# Stepwise edits to a minibinder against RibD

The target was riboflavin biosynthesis protein RibD.

Target sequence: MAASLDGFIASESGDLSWLNNSMGKNEDYGFESTERRTGAYIMGANTFREVSKMGGGSKVPTYVVTHDQTLATKGRTELFSGDLRELVTRIKESIPQDKDICLFGGGGLVTEFVELGLIDELGLSIIPVVLGGGVPFFGRVSQWTTLELLECRHYPSGIVLLNYRLENKGKAPDGG

Starting binder sequence: MLNDRKKDIFAQLLKIFARMFGEDPALETDEGARKYVEENGDQEGFNRIVSIMSKMAIGIRIRN

In silico complex, binder last:
Amino acid sequence: MAASLDGFIASESGDLSWLNNSMGKNEDYGFESTERRTGAYIMGANTFREVSKMGGGSKVPTYVVTHDQTLATKGRTELFSGDLRELVTRIKESIPQDKDICLFGGGGLVTEFVELGLIDELGLSIIPVVLGGGVPFFGRVSQWTTLELLECRHYPSGIVLLNYRLENKGKAPDGG
Amino acid sequence: MLNDRKKDIFAQLLKIFARMFGEDPALETDEGARKYVEENGDQEGFNRIVSIMSKMAIGIRIRN
């Protein structure tokens, strides 16, 4: 997921020039590894609409979290509304044990999964820009958590790829 | 108009997108993706593919 150095995934205007102008050619920000590791996708309705405009069906099971049952789907895509914990359990039972679930989410969906303790690994591409405001990567979380660094890479563009494991979902510091 | 740098980036992202979601095997190659971008690519499409791919987040825990 791409974010500014100061933790925003979108500018206040919604303009993408900060991101579009920062990417480098021949730089893979973990996309190929993620594609190989993925047994299912989860995304929101807005992301699904944009994916649909680019065409195609999904090559693995894809779940669209929405209450809008009028969205047209094809192939291995399914609309979902309900308990996200039950969704994750169902997906894990239906995909190979050596495959991951990849979340395509804006900050709201990511924050919701974090609050439910459903995220095991977090990949972040830090864009060498200070936005000064906009849509934050994380919304409010109820308590802080610790991370284990799995991978850190930098690119000629100045982009830094960070992969973390979320270690301590139920392990808050005693007495704060 | 997209410049050559943006066309290269668009084609790179489109190739990966096509491997994830596409139905056209030609787009899963550098040559096919670049040809598509040369013939059909515009700023709106570039903004869209960048927006989609920038939202790729994390694997959910797999129980063993």

All structures and binding outcomes came from computation rather than measurement.

## 1. F10->W

Carrying F10->W in helix 1, the binder was predicted to bind like the starting design, which remained the running best. Phenylalanine had only grazed target M54 and tryptophan made no steady contact, suggesting that this position contributed little.

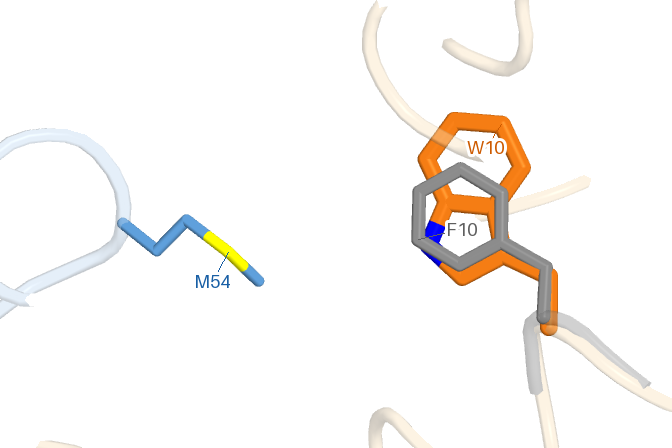
F10->W near target M54, with the old side chain gray, the new one orange and the target blue. Each close-up shows one of several predicted models, with close polar atoms joined by dashes; the description keeps to bonds found in a majority of the models.

## 2. Q12->K and E23->V

The form with Q12->K in helix 1 and E23->V in the following loop was modelled to grip the target about as tightly, and was not kept. Binder K12 still hydrogen-bonded to target N26, while V23 lost the glutamate's bond to the target G57 backbone. Salt bridges gained elsewhere on helix 1 may have compensated.

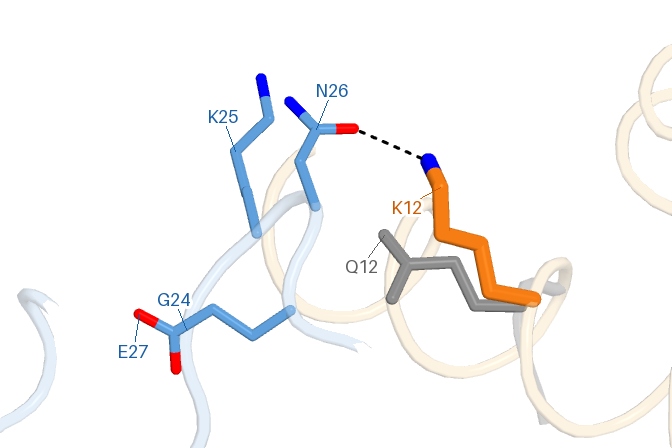
Q12->K beside target K25, N26 and E27.

## 3. L13->I and I52->L

With L13->I in helix 1 and I52->L in helix 3, predicted binding moved downward, and the pair was dropped. Binder position 13 lost target F31, whereas position 52 added target M54. Binder R48 also lost its salt bridge to target E50. Both edits merely moved a side-chain branch, so shape probably mattered at one site or both.

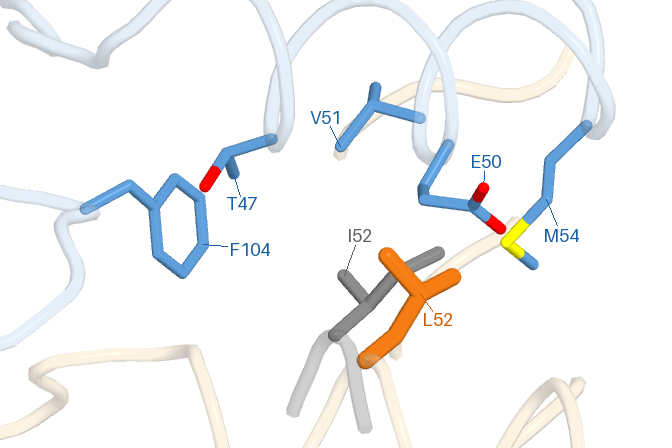
I52->L among target E50, V51 and M54.

## 4. F17->M and I58->Y

For F17->M in helix 1 and I58->Y in the loop after helix 3, the computed verdict was neutral, and neither was kept. Methionine preserved the hydrophobic contacts with target V51 and M54. Tyrosine traded target L122 for L161 and lost a backbone hydrogen bond to target L103.

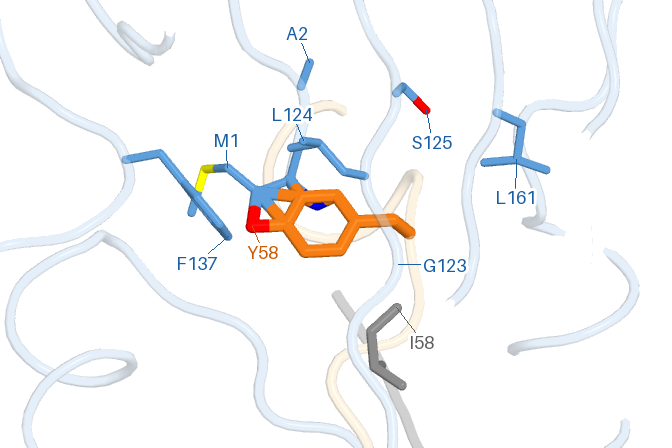
I58->Y near target G123 and L161, with the old binder laid onto the new pose.

## 5. R48->L

The R48->L edit in helix 3 was predicted to leave the binder better able to bind, and gave the new running best. Arginine had formed a salt bridge with target E50 but lay near the positive target K53. Leucine still rested against target E50, K53 and M54, while binder S51 and K55 gained polar contacts with E50. The gain plausibly came from removing repulsion without leaving that glutamate unpaired.

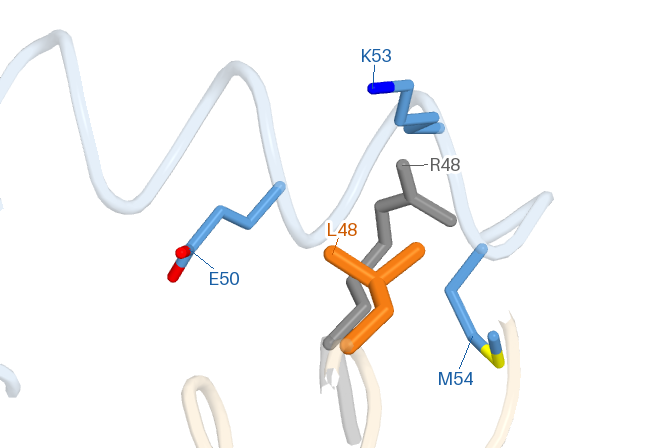
R48->L against target E50, K53 and M54.

## 6. F46->N and A57->Y

Carrying F46->N in helix 3 and A57->Y in the following loop, the binder was predicted to bind far worse than the running best, and both were discarded. Binder position 46 lost its contact with target N20. Tyrosine reached target V110, L122 and F137, and its backbone bonded to target L103, which binder I60 released. Lost packing or a displaced binder strand could each explain the drop.

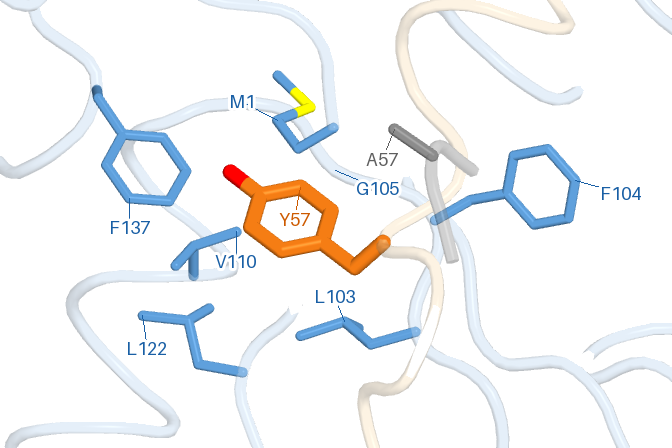
A57->Y near target L103, V110 and F137, with the old binder laid onto the new pose.

## 7. Q12->H

The Q12->H form, altered in helix 1, was expected to grip about as tightly and was set aside. Hydrogen bonds to the backbone of target N26 and E27 gave way to one with target D28 and packing against D28 and E32, apparently an even exchange.

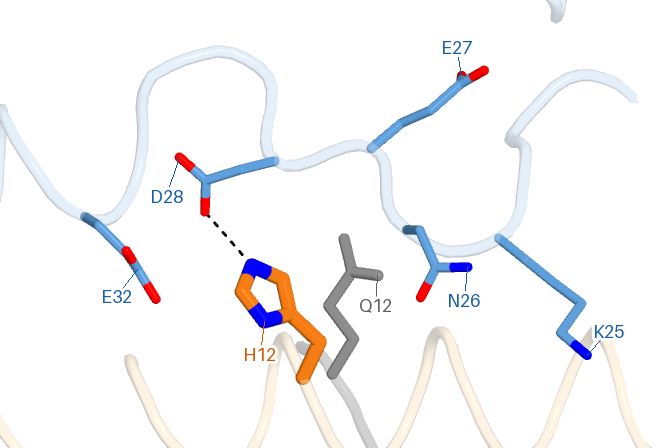
Q12->H beside target N26, E27, D28 and E32.

## 8. A57->M

With the loop edit A57->M, computed binding moved upward, and this design became the running best. The residue kept its backbone bond to target M1, added backbone bonding to S125, and nestled against target A2, M23, Y29 and F31. A flexible hydrophobic chain probably filled space that alanine could not reach, at a different patch from the one tyrosine had occupied.

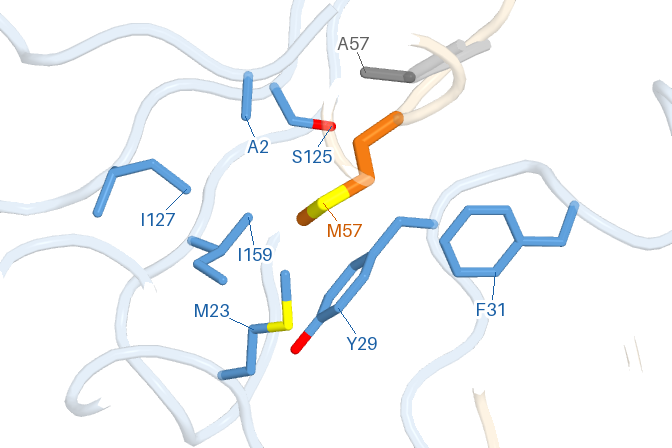
A57->M among target M23, Y29, F31 and S125.

## 9. G45->I and V50->H

For G45->I and V50->H, both in helix 3, the predicted verdict was strongly unfavorable, and the pair was rejected. Binder position 45 only brushed target M54 before and after. Histidine hydrogen-bonded to target N20 but lost valine's contacts with target L19 and M23. A polar ring may have suited that hydrophobic patch poorly, although neither edit was tested alone.

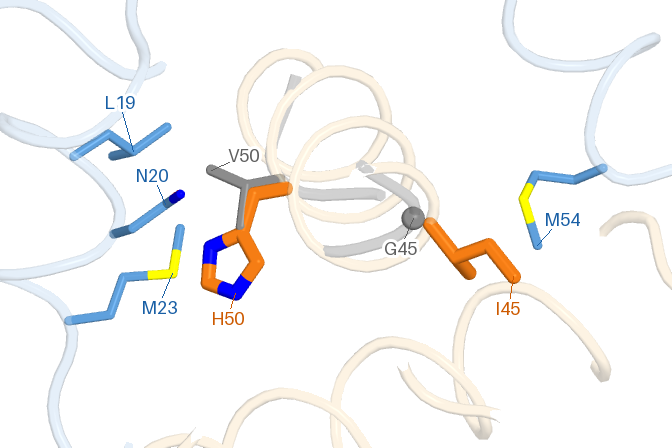
V50->H and G45->I with target L19, N20, M23 and M54.

## 10. F21->N

The F21->N edit in helix 1 was modelled to leave the binder less able to bind, and was dropped. Phenylalanine had lain against target Y41, V51 and F104, with a backbone bond to G57. Asparagine merely skimmed the target loop from G56 to K59, probably being too small and polar to replace the ring.

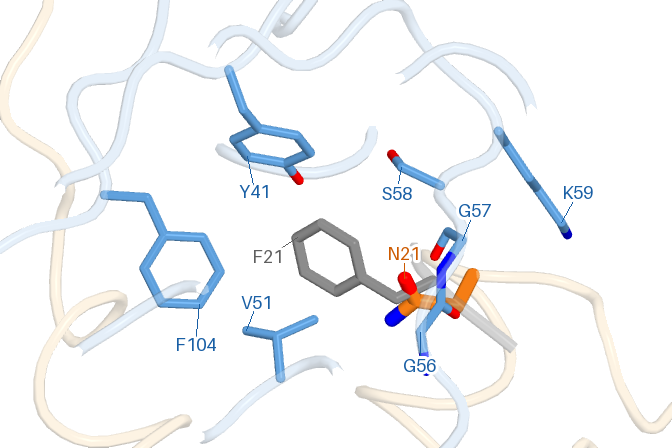
F21->N near target Y41, V51, G57 and F104.

## 11. R61->W and R63->K

Carrying R61->W in its strand and R63->K just beyond, the binder was predicted to bind like the running best, which stood. Tryptophan gave up a salt bridge to target D100 and a hydrogen bond to T34, but packed more broadly and removed a like charge near target R37. Lysine retained the salt bridge to target E121. Backbone bonds survived at both positions, which may explain the tolerance.

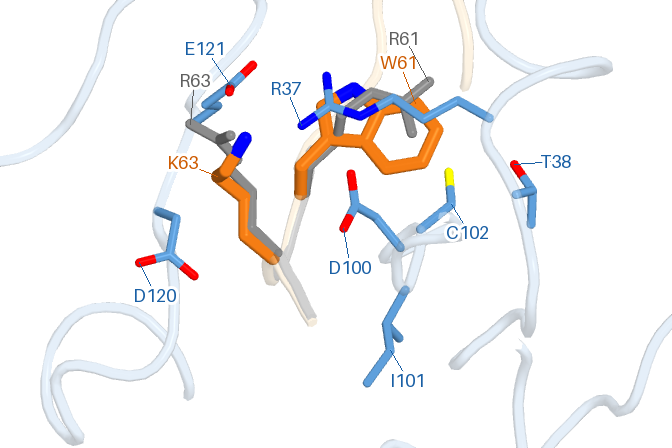
R61->W and R63->K near target R37, D100, D120 and E121.

## 12. I60->W

The I60->W form, altered in the strand, was computed to hold the target about as tightly and was not adopted. Tryptophan kept the backbone bond to target L103 and contacts with V110, I119, L122 and F137, exchanging packing against target M1 and L103 for V114, G123 and F138. This hydrophobic site seemed to accept extra bulk without rewarding it.

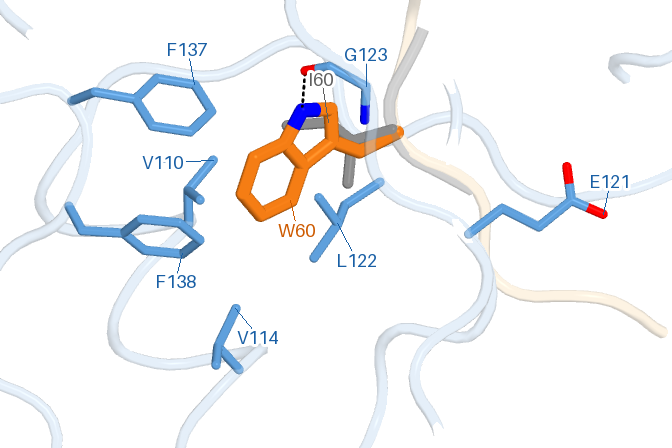
I60->W among target V110, V114, L122, F137 and F138.

## 13. K55->G

With K55->G in helix 3, the direction of predicted binding was downward, so lysine stayed. It had lain along target T47 and F104 and formed a salt bridge with E50, whereas glycine scarcely reached the target. Those losses, perhaps with glycine's tendency to loosen helices, likely explained the decline.

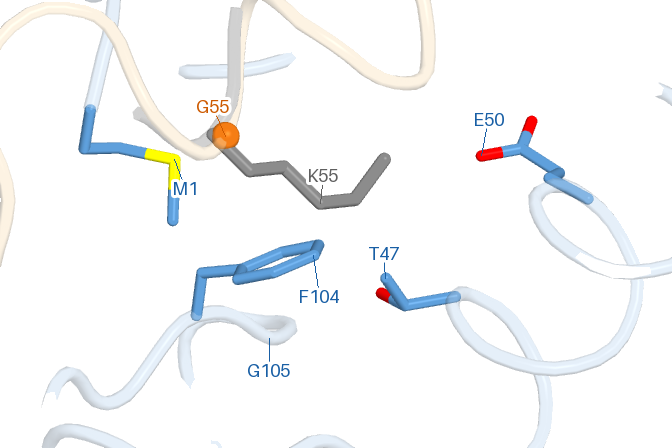
K55->G beside target T47, E50 and F104.

## 14. I62->M

For the strand edit I62->M, the modelled verdict was neutral, and isoleucine was retained. Methionine preserved the backbone bond to target I101 and contacts with V88, F113 and I119. Reaching target L103 and L118 as well brought no evident benefit.

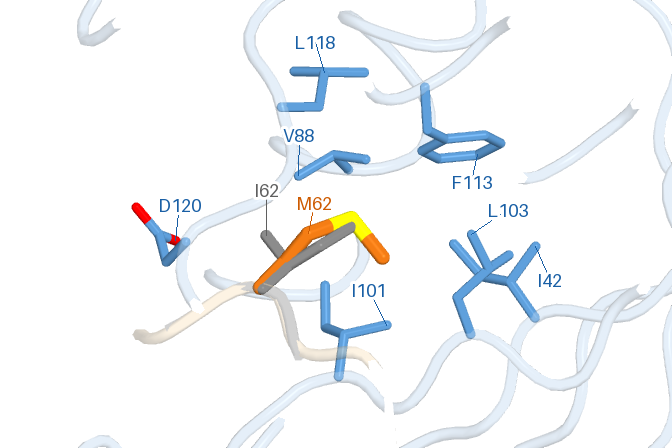
I62->M among target V88, I101, F113 and L118.

## 15. I58->N

The loop edit I58->N was expected to leave the binder about as able to bind, and the running best was unchanged. Asparagine lost packing against target G30 and N163 but hydrogen-bonded to N163 and the backbone of target Y29, L124 and L162. Such bonds may only have repaid the cost of taking an amide out of water.

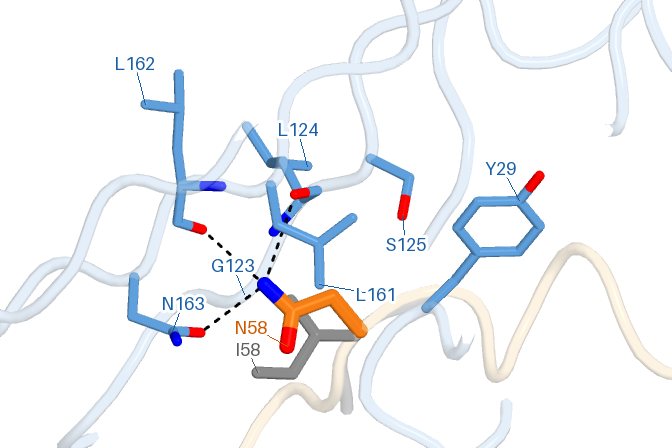
I58->N near target Y29, L124, L162 and N163.

## 16. I16->H and I58->N

Carrying I16->H in helix 1 together with I58->N, the binder was predicted to bind better than the running best and replaced it. Histidine kept isoleucine's contact with target F31 and added packing and a hydrogen bond with target E35. Binder N58 again bonded to target L162 and N163. Since I58->N alone had been neutral, histidine probably supplied the gain, though it may have needed the asparagine.

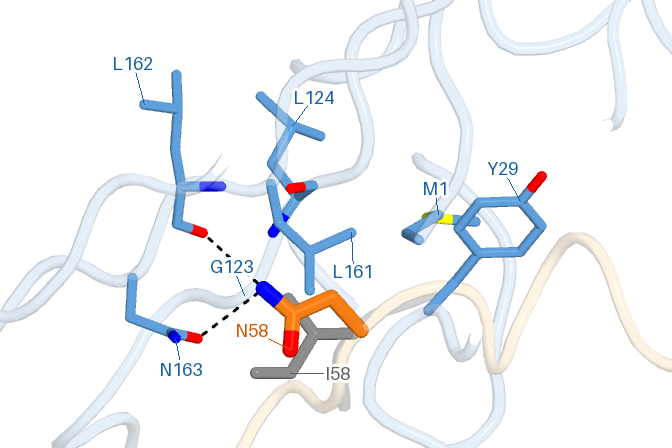
I58->N with target M1, Y29, L162 and N163.

## 17. Q12->H

The Q12->H form of the new running best was modelled to grip about as tightly and was not kept. Histidine bonded to the backbone of target K25 and E27, where glutamine had used N26 and E27. This target loop appeared to accept several hydrogen-bond donors equally.

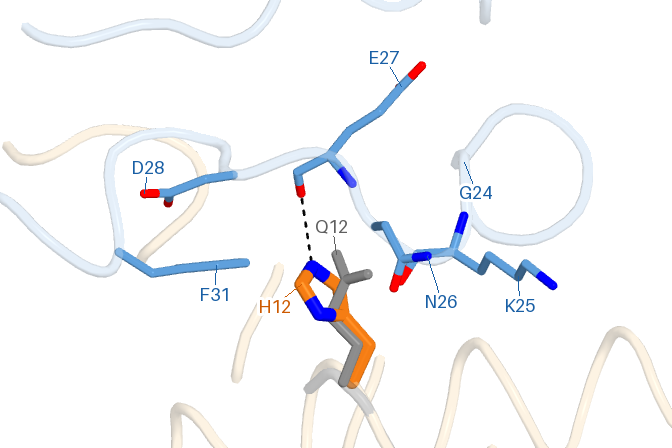
Q12->H beside target K25, N26 and E27.

## 18. A18->F

With A18->F in helix 1, predicted binding showed no clear movement, and alanine stayed. Alanine had grazed target K59, and the ring added only glancing contacts with target M54 and G55, suggesting a peripheral position.

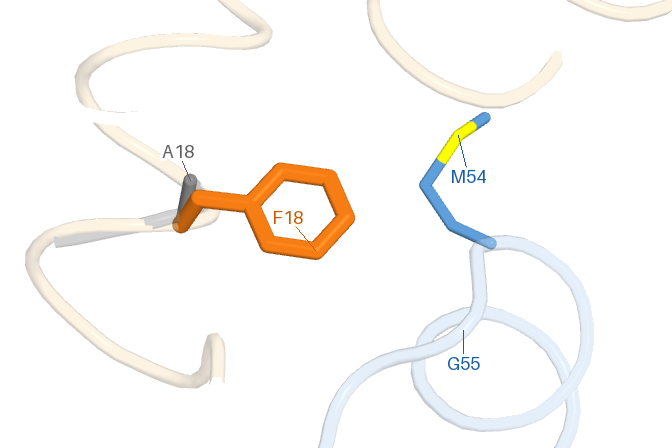
A18->F near target M54 and G55.

## Final design and target preferences

The best design was that of step 16, combining I16->H, R48->L, A57->M and I58->N. It was predicted to bind far better than the start, with a confidently modelled interface.

Final binder sequence: MLNDRKKDIFAQLLKHFARMFGEDPALETDEGARKYVEENGDQEGFNLIVSIMSKMMNGIRIRN

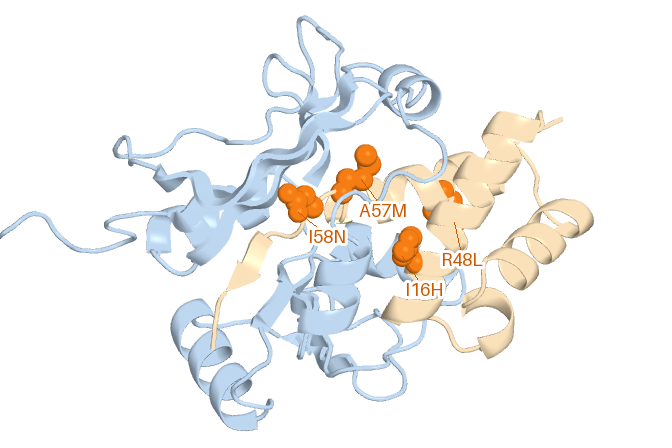
The final complex, with the target pale blue, the binder pale orange and the changed side chains as orange spheres.

The predictions favored a hydrophobic center: an aromatic ring at binder position 21 against target Y41 and F104, and a flexible methionine at 57 against target M23, Y29 and F31. Nearby, they favored uncharged leucine at binder 48 beside target K53, lysine at 55 paired with target E50, and probably histidine at 16 bonded to target E35. The binder strand at 60 to 62 paired with the target backbone and tolerated other hydrophobic side chains, while position 12 accepted each polar donor tried.

The predictions argued against shrinking binder F21 to asparagine or K55 to glycine. Less certainly, because the edits came in pairs, they favored retaining binder L13, G45, F46, V50 and I52 and avoiding tyrosine at 57. Added bulk at peripheral binder positions 10 and 18 offered no predicted gain.